# Reviewing a minibinder against a HEPN family nuclease

The target, a HEPN family nuclease from Pseudomonadota, possibly one domain of it: MQYASRNEALGFAARTRRNLECIDAAYEAGDAVHPTTQLVVSLLGLVVVPHERNLVKQLGVMSLASLQAGGWPQWTFELQICETLAQLFRHLRNAIAHGRFSFNSDSTDISDVVISVEDYRPGQDAPYWRATISAVDLKDFCLRFIDLVEQTLG

The starting binder, a helical protein of 67 residues: NPIRLVARAFIYMDGPPEDAERAERLLERAERILERRSDFPSRELLEIARYALRLVRRFLRRWRARQ

Predicted complex (target, then binder):
Amino acid sequence: MQYASRNEALGFAARTRRNLECIDAAYEAGDAVHPTTQLVVSLLGLVVVPHERNLVKQLGVMSLASLQAGGWPQWTFELQICETLAQLFRHLRNAIAHGRFSFNSDSTDISDVVISVEDYRPGQDAPYWRATISAVDLKDFCLRFIDLVEQTLG
Amino acid sequence: NPIRLVARAFIYMDGPPEDAERAERLLERAERILERRSDFPSRELLEIARYALRLVRRFLRRWRARQ
Repeated sequence: MQYASRNEALGFAARTRRNLECIDAAYEAGDAVHPTTQLVVSLLGLVVVPHERNLVKQLGVMSLASLQAGGWPQWTFELQICETLAQLFRHLRNAIAHGRFSFNSDSTDISDVVISVEDYRPGQDAPYWRATISAVDLKDFCLRFIDLVEQTLG
Repeated sequence: NPIRLVARAFIYMDGPPEDAERAERLLERAERILERRSDFPSRELLEIARYALRLVRRFLRRWRARQ
């Protein structure tokens, strides 16, 4: 696996923050945008950032319980639980790659939307991992992760 | 679906070194699809694909030189 440099990871985090701000501004201006779809794309992009050597090491030891204690928004887990941020990101990568995400609403207002994601073992018809999060909380999660990247590498 | 192409490429990027060529091909395919689009999600996904493609290509150059 090729690790990103510190500057590559920081630059990507900053760009993702700008993209999240741009979609919010476009929505508030009445543009025909779909903020929840953009949010899923931003989440997928943040998966690339954890490929920086020091950040990858940190993700493996950061517990979701400690992030909850620090005020991070929470995912609701079903079936297998996630304990670390690295485990969560692995499941999210798999779910998105196989199109196993859905929204409970077609609304463009993220306050109306809950995102569901599922991970499957190869060849299985039932998921072994499932998680949900509101779109508002997913946005907060992404922004907090961007902050973590900047704090860790900045 | 270019979202799935990019996400599958990331799975290959986390795998063994020989999977990096598969990641490159998926990202190049995603790039070709996304270059024709102008909506906000596609523009951001194109940025993501191009960033990942740079990382994969750098890895492949180094890995091939060590073969």

The site is mostly helical. Binder helix 1 lies against the target's Leu44, Arg93, Ile96 and Ala97. Binder helix 3 runs from the target's Val33 and Gln38, past Val41 and Phe12, to Glu8 and the N-terminal loop.

Every structure and binding effect here is computed, and none is measured. Edits are always to the binder, and each variant is compared with the baseline, the best design up to that point.

## Along helix 3 and across to helix 1

Introducing p.Ile3Leu/p.Ile48Tyr/p.Phe59Pro lowers predicted affinity. Originally, binder Ile3 meets the target's Val41, Ile48 its Phe12, Val41 and Gly45, and Phe59 its Gln2. The variant cannot be placed reliably. Tyrosine may crowd the site and proline may disrupt helix 3, but their effects are inseparable here.

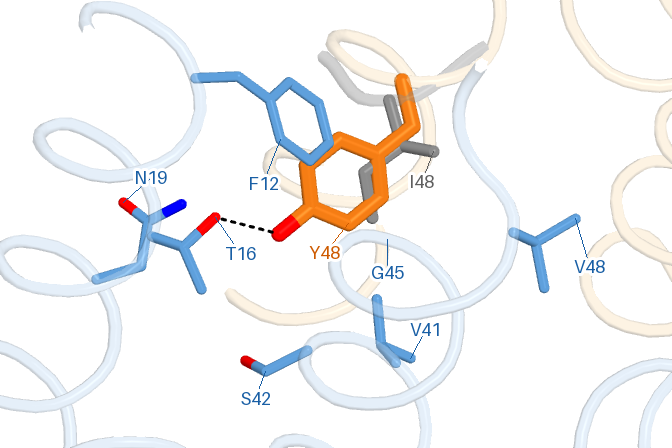
Binder p.Ile48Tyr near target Phe12, Val41 and Gly45, with the old side chain gray, the new one orange and target residues blue. The close-ups each come from a single predicted structure, whose polar contacts are dashed; a bond that most other predictions lack is treated as absent in the text.

The pair p.Leu55Tyr/p.Arg58Gly greatly weakens predicted binding. Binder Leu55 rests on the target's Ala4, and Arg58 forms a salt bridge with its Glu8. Glycine cannot make that bridge and tends to loosen helices, while tyrosine adds bulk. Either could matter, since no dependable complex emerges.

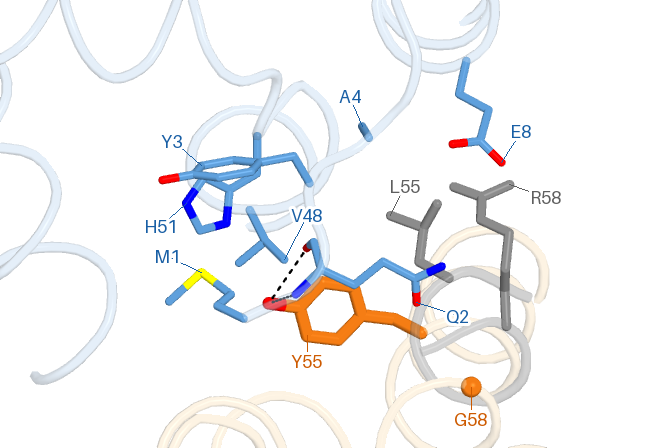
Binder p.Leu55Tyr/p.Arg58Gly near target Ala4 and Glu8.

The p.Ala7Gly/p.Glu44Tyr variant is predicted to bind about as well as the baseline. Binder Gly7 gives up alanine's fit against the target's Leu44 and Ile96, only grazing Ala97. Binder Tyr44 trades hydrogen bonds with the target's Gln38 and Ser42 for one with Thr16. Gains and losses may cancel, and the baseline stays.

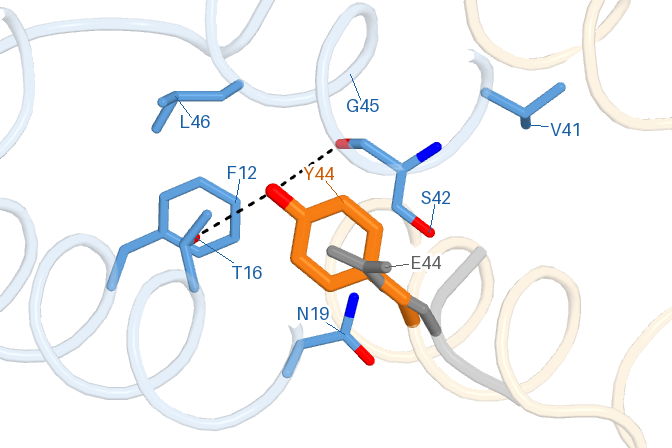
Binder p.Glu44Tyr near target Thr16, Asn19 and Ser42.

What p.Glu47Leu produces is weaker predicted binding. Binder Glu47 lies against the target's Arg15 and hydrogen-bonds to its Asn19. Leucine offers neither a hydrogen-bonding group nor a complementary charge, a likely reason, although the variant's placement is uncertain.

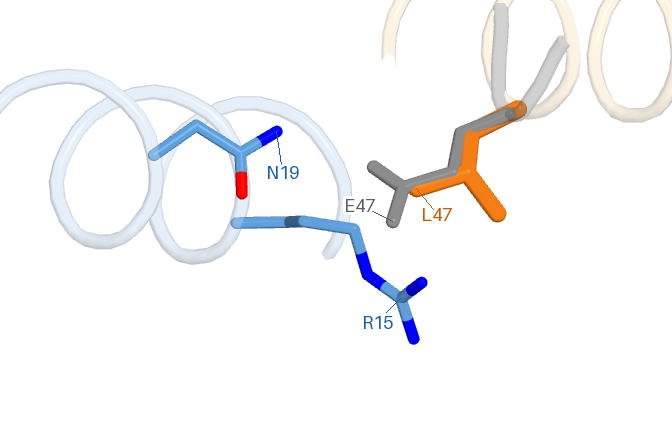
Binder p.Glu47Leu beside target Arg15 and Asn19.

## Around the target's Phe12

Introducing p.Tyr51Phe raises predicted affinity. The binder's ring keeps its contacts with the target's Glu8, Phe12 and Val48, but loses the hydroxyl's hydrogen bonding to the Glu8 and Ala9 backbone. Binder Arg58 gains a hydrogen bond to the target's Tyr3 backbone. Perhaps the hydroxyl does not repay the cost of shedding water. Phe51 enters the baseline.

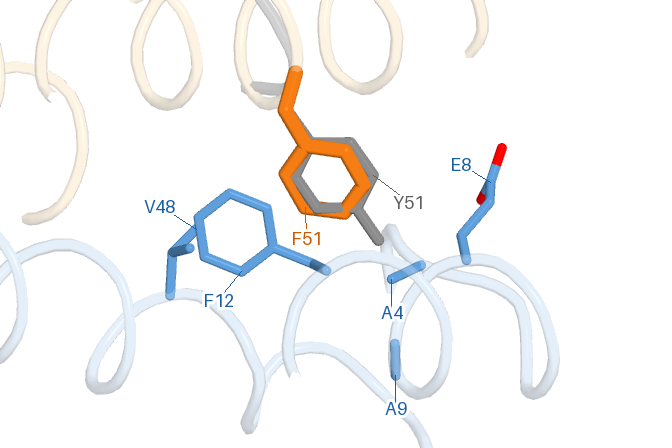
Binder p.Tyr51Phe among target Glu8, Ala9, Phe12 and Val48.

The double edit p.Phe51His/p.Phe59Tyr weakens modelled binding. Binder His51 keeps the target's Phe12 and reaches Val49, but leaves Glu8 and Val48. Binder Tyr59 settles against the target's Gln2, where phenylalanine only brushed Met1. A smaller, polar ring may suit the nonpolar patch poorly, though neither edit is tested alone.

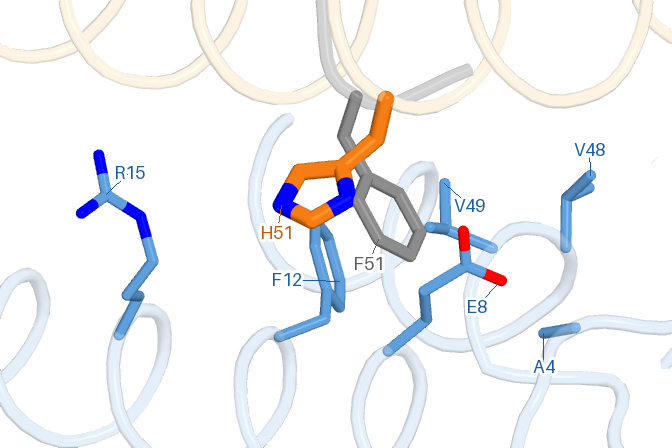
Binder p.Phe51His near target Phe12, Val48 and Val49.

The p.Leu55Ala/p.Phe59Tyr variant is a much weaker binder in the prediction, with no trustworthy placement. Alanine probably falls short of the target's Ala4, which binder Leu55 covers. Binder Tyr59 also appears in the previous, milder loss, which casts suspicion on Ala55 without isolating it.

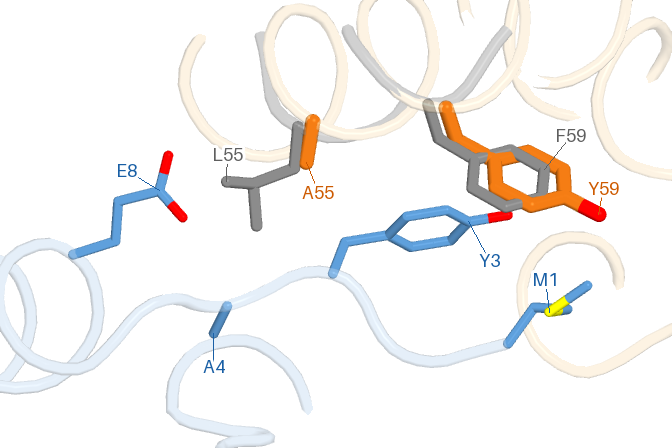
Binder p.Leu55Ala/p.Phe59Tyr near target Met1 and Ala4.

With p.Ile48Val, the result is weaker computed binding. The binder's valine still meets the target's Phe12 and Gly45 but no longer reaches Val41. In this baseline, trimming one carbon seems to leave useful nonpolar surface uncovered.

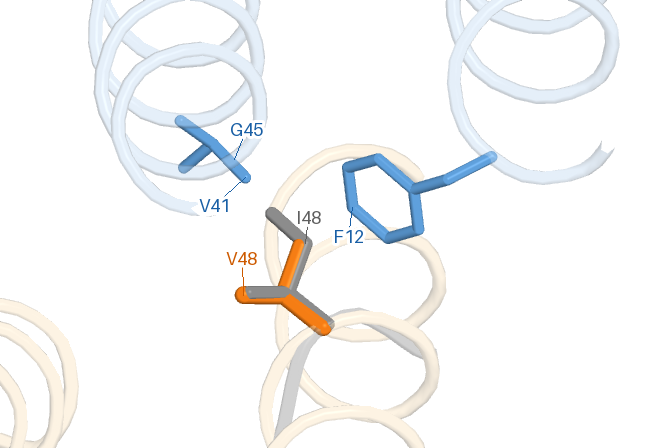
Binder p.Ile48Val beside target Phe12, Val41 and Gly45.

Introducing p.Asp14Gln/p.Phe51Ser sharply lowers predicted affinity, and the binding geometry becomes uncertain. Binder Asp14 forms a salt bridge with the target's Arg93 and a hydrogen bond with its His51. Glutamine removes that charge, while serine removes the binder's ring beside the target's Phe12. Both are plausible causes.

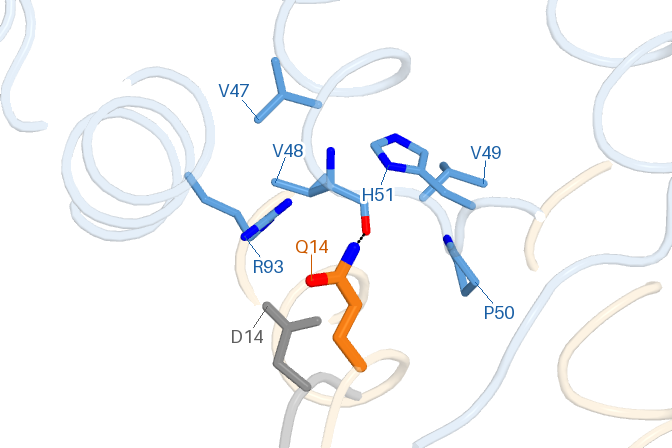
Binder p.Asp14Gln near target His51 and Arg93.

## The Val33, Gln38 and Arg93 regions

The substitution p.Phe40Pro strengthens predicted binding. Binder Phe40 leans on the target's Ile23, whereas proline sits against Val33. Binder Phe10 also picks up contact with the target's Arg93. Proline often suits the start of a helix and may steady helix 3 here. The edit is carried forward.

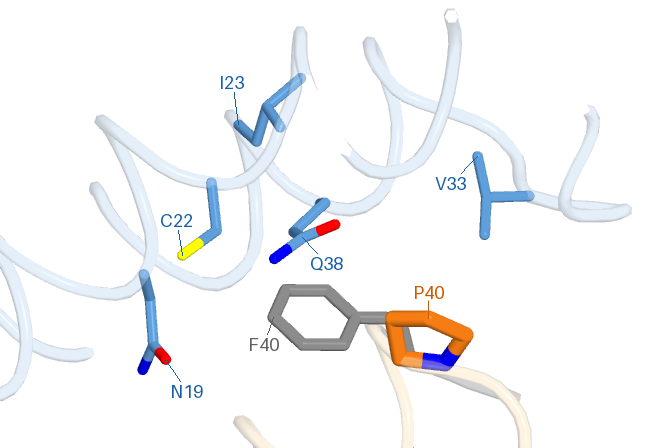
Binder p.Phe40Pro near target Ile23 and Val33.

The p.Phe10Met/p.Leu55Ile/p.Arg66Ala variant is predicted to bind more weakly than the baseline. Binder Met10 keeps the target's Val48 and adds Val49, but loses Leu44 and Arg93. Binder Ile55 touches the target's Gln2 as well as Ala4, and position 66 has no lasting contact either way. Binder Arg8 also leaves the target's Ala97, so looser helix 1 packing may contribute.

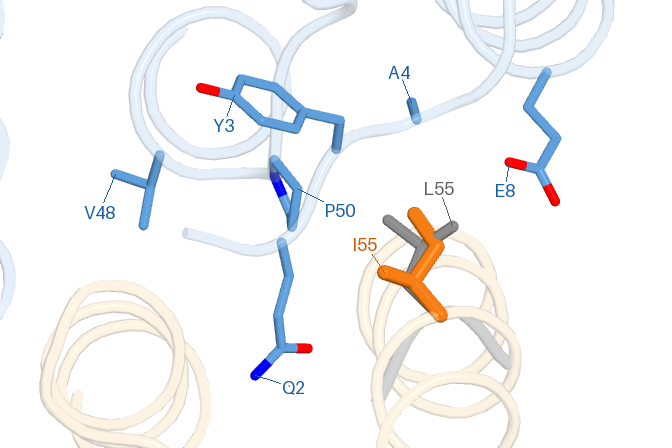
Binder p.Leu55Ile near target Gln2 and Ala4.

What p.Asp14Ser produces is far weaker predicted binding, without a reliable pose. Serine is short and neutral, so it cannot replace binder Asp14's salt bridge to the target's Arg93 and may miss its His51 too. This lone edit points to the importance of the carboxylate, consistent with the glutamine variant.

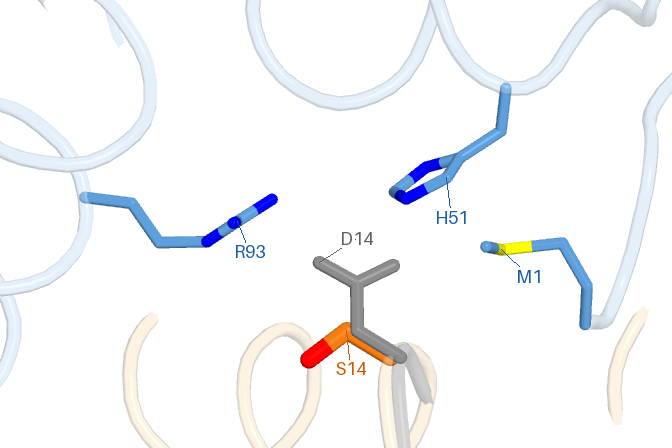
Binder p.Asp14Ser, laid onto the baseline's pose, near target His51 and Arg93.

Introducing p.Phe10Met/p.Glu44Gln increases modelled affinity. This time binder Met10 preserves phenylalanine's contacts with the target's Leu44, Val48 and Arg93. Binder Gln44 leaves the target's Asn19, keeps the hydrogen bond to Ser42 and adds one to the Gln38 backbone. An amide can donate to a backbone carbonyl, which glutamate cannot. Both edits join the baseline and share the credit.

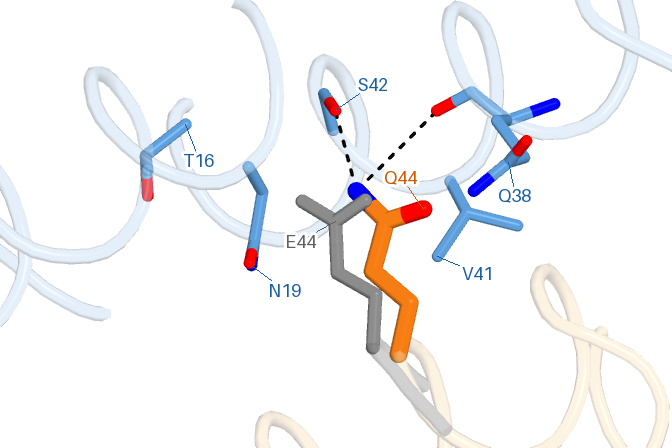
Binder p.Glu44Gln near target Gln38, Val41 and Ser42.

The combination p.Ile3Asp/p.Ile11Thr/p.Pro41Lys severely weakens predicted binding. Binder Ile3 nestles against the target's Leu44 and Ile96, while aspartate only skims Leu44. Binder Thr11 retains contact with the target's Arg93, and Lys41 stays by its Thr37 and Gln38. Binder Arg4 loses its hydrogen bond to the target's Ala97 backbone. A charge on the nonpolar patch is a likely but unproven cause.

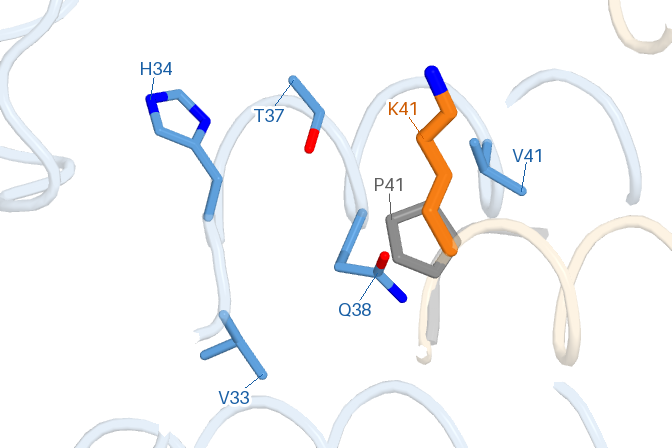
Binder p.Pro41Lys near target Thr37, Gln38 and Val41.

## Toward the target's N-terminus

The p.Ala7Glu/p.Phe51Val/p.Arg58Ala variant is expected to bind far more weakly, and its position on the target is unresolved. Glutamate brings bulk and charge to where binder Ala7 fits against the target's Leu44, Ile96 and Ala97. Valine removes the ring beside the target's Phe12, and alanine forfeits the links to its Glu8 and Tyr3. Any of these could contribute.

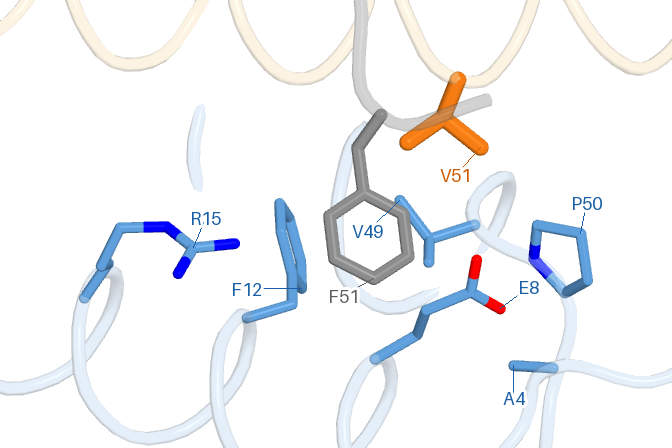
Binder p.Phe51Val near target Glu8, Phe12 and Val49.

On its own, p.Leu55Ile gives weaker predicted binding. Isoleucine adds the target's Gln2 to the existing Ala4 contact. Farther along, binder Gln44 gains contact with the target's Asn19 but loses its hydrogen bond to the Gln38 backbone. The branched side chain may shift helix 3 in this setting.

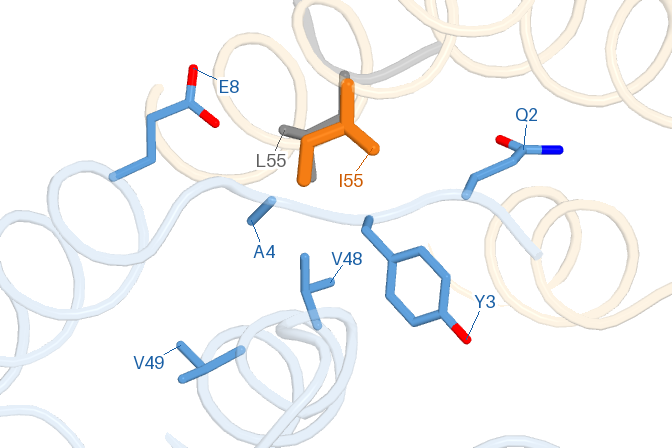
Binder p.Leu55Ile beside target Gln2 and Ala4.

Introducing p.Glu47Asp/p.Phe51Tyr/p.Phe59Lys reduces predicted affinity. The shorter binder Asp47 keeps the salt bridge to the target's Arg15 but loses the hydrogen bond to Asn19. Binder Lys59 lets go of the target's Gln2, and Arg62 comes near its like-charged Arg53. Binder Tyr51 touches more of the target, yet restores the hydroxyl disfavored earlier. No single cause is established.

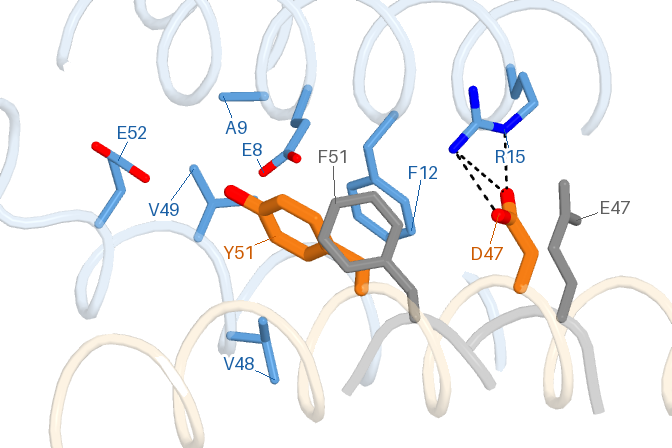
Binder p.Glu47Asp/p.Phe51Tyr near target Glu8, Phe12 and Arg15.

The set p.Pro17Asp/p.Ile48Val/p.Leu55Ile strengthens predicted binding and is kept. Binder Asp17, in helix 2, just reaches the target's Met1, where proline made no steady contact. Binder Val48 again gives up the target's Val41, while Ile55 spans its Gln2, Ala4 and Val49. Binder Phe51 shifts from the target's Glu8 to Gly11, and Met13 forms a backbone-to-backbone hydrogen bond with its Gln2.

The valine and isoleucine edits each lowered predicted affinity alone. Asp17 or a joint repacking may reverse that, but the contacts do not settle which.

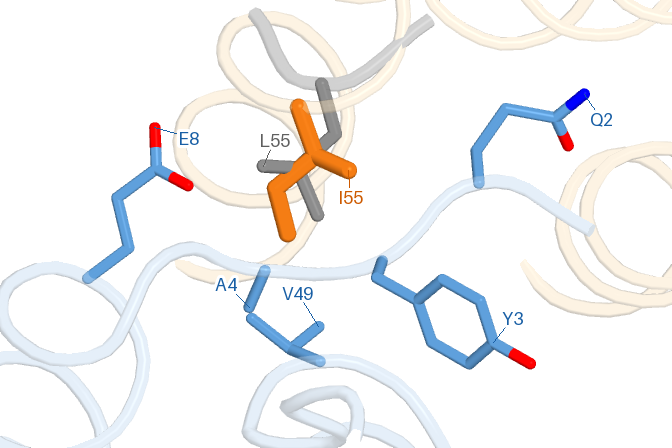
Binder p.Leu55Ile among target Gln2, Ala4 and Val49.

## The resulting complex

The best design carries p.Phe10Met/p.Pro17Asp/p.Phe40Pro/p.Glu44Gln/p.Ile48Val/p.Tyr51Phe/p.Leu55Ile. It is predicted to bind far better than the start, and its interface is modelled with confidence.

Final sequence: NPIRLVARAMIYMDGPDEDAERAERLLERAERILERRSDPPSRQLLEVARFALRIVRRFLRRWRARQ

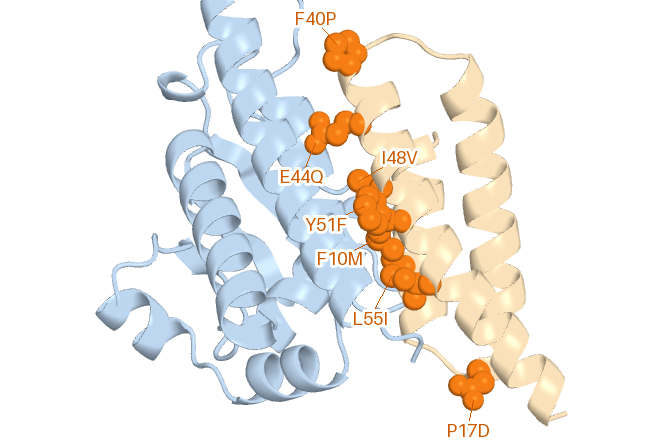
The whole final complex, with the target pale blue, the binder pale orange and side chains that differ from the start as orange spheres.

## What the target wants

The predictions favor a nonpolar core flanked by specific polar partners. The clearest polar preferences are for binder Asp14 facing the target's Arg93, and Glu47 facing its Arg15 and Asn19. Binder Arg58, opposite the target's Glu8, and Gln44, by its Gln38 and Ser42, have support only from combined edits.

In the core, the predictions favor phenylalanine at binder position 51 against the target's Phe12. Binder Ile3, Ala7 and Met10 cover the nonpolar surface around the target's Leu44, and proline suits position 40 beside its Val33. Positions 48 and 55 suit medium-sized aliphatic side chains, chosen in context: valine and isoleucine are favored only together and alongside Asp17.

The predictions argue against removing the charge at binder position 14 or 47. More tentatively, they disfavor charges at 3 and 7, small or polar residues at 51, large size changes at 55 and losing Arg58. Extra contacts alone do not guarantee better predicted binding.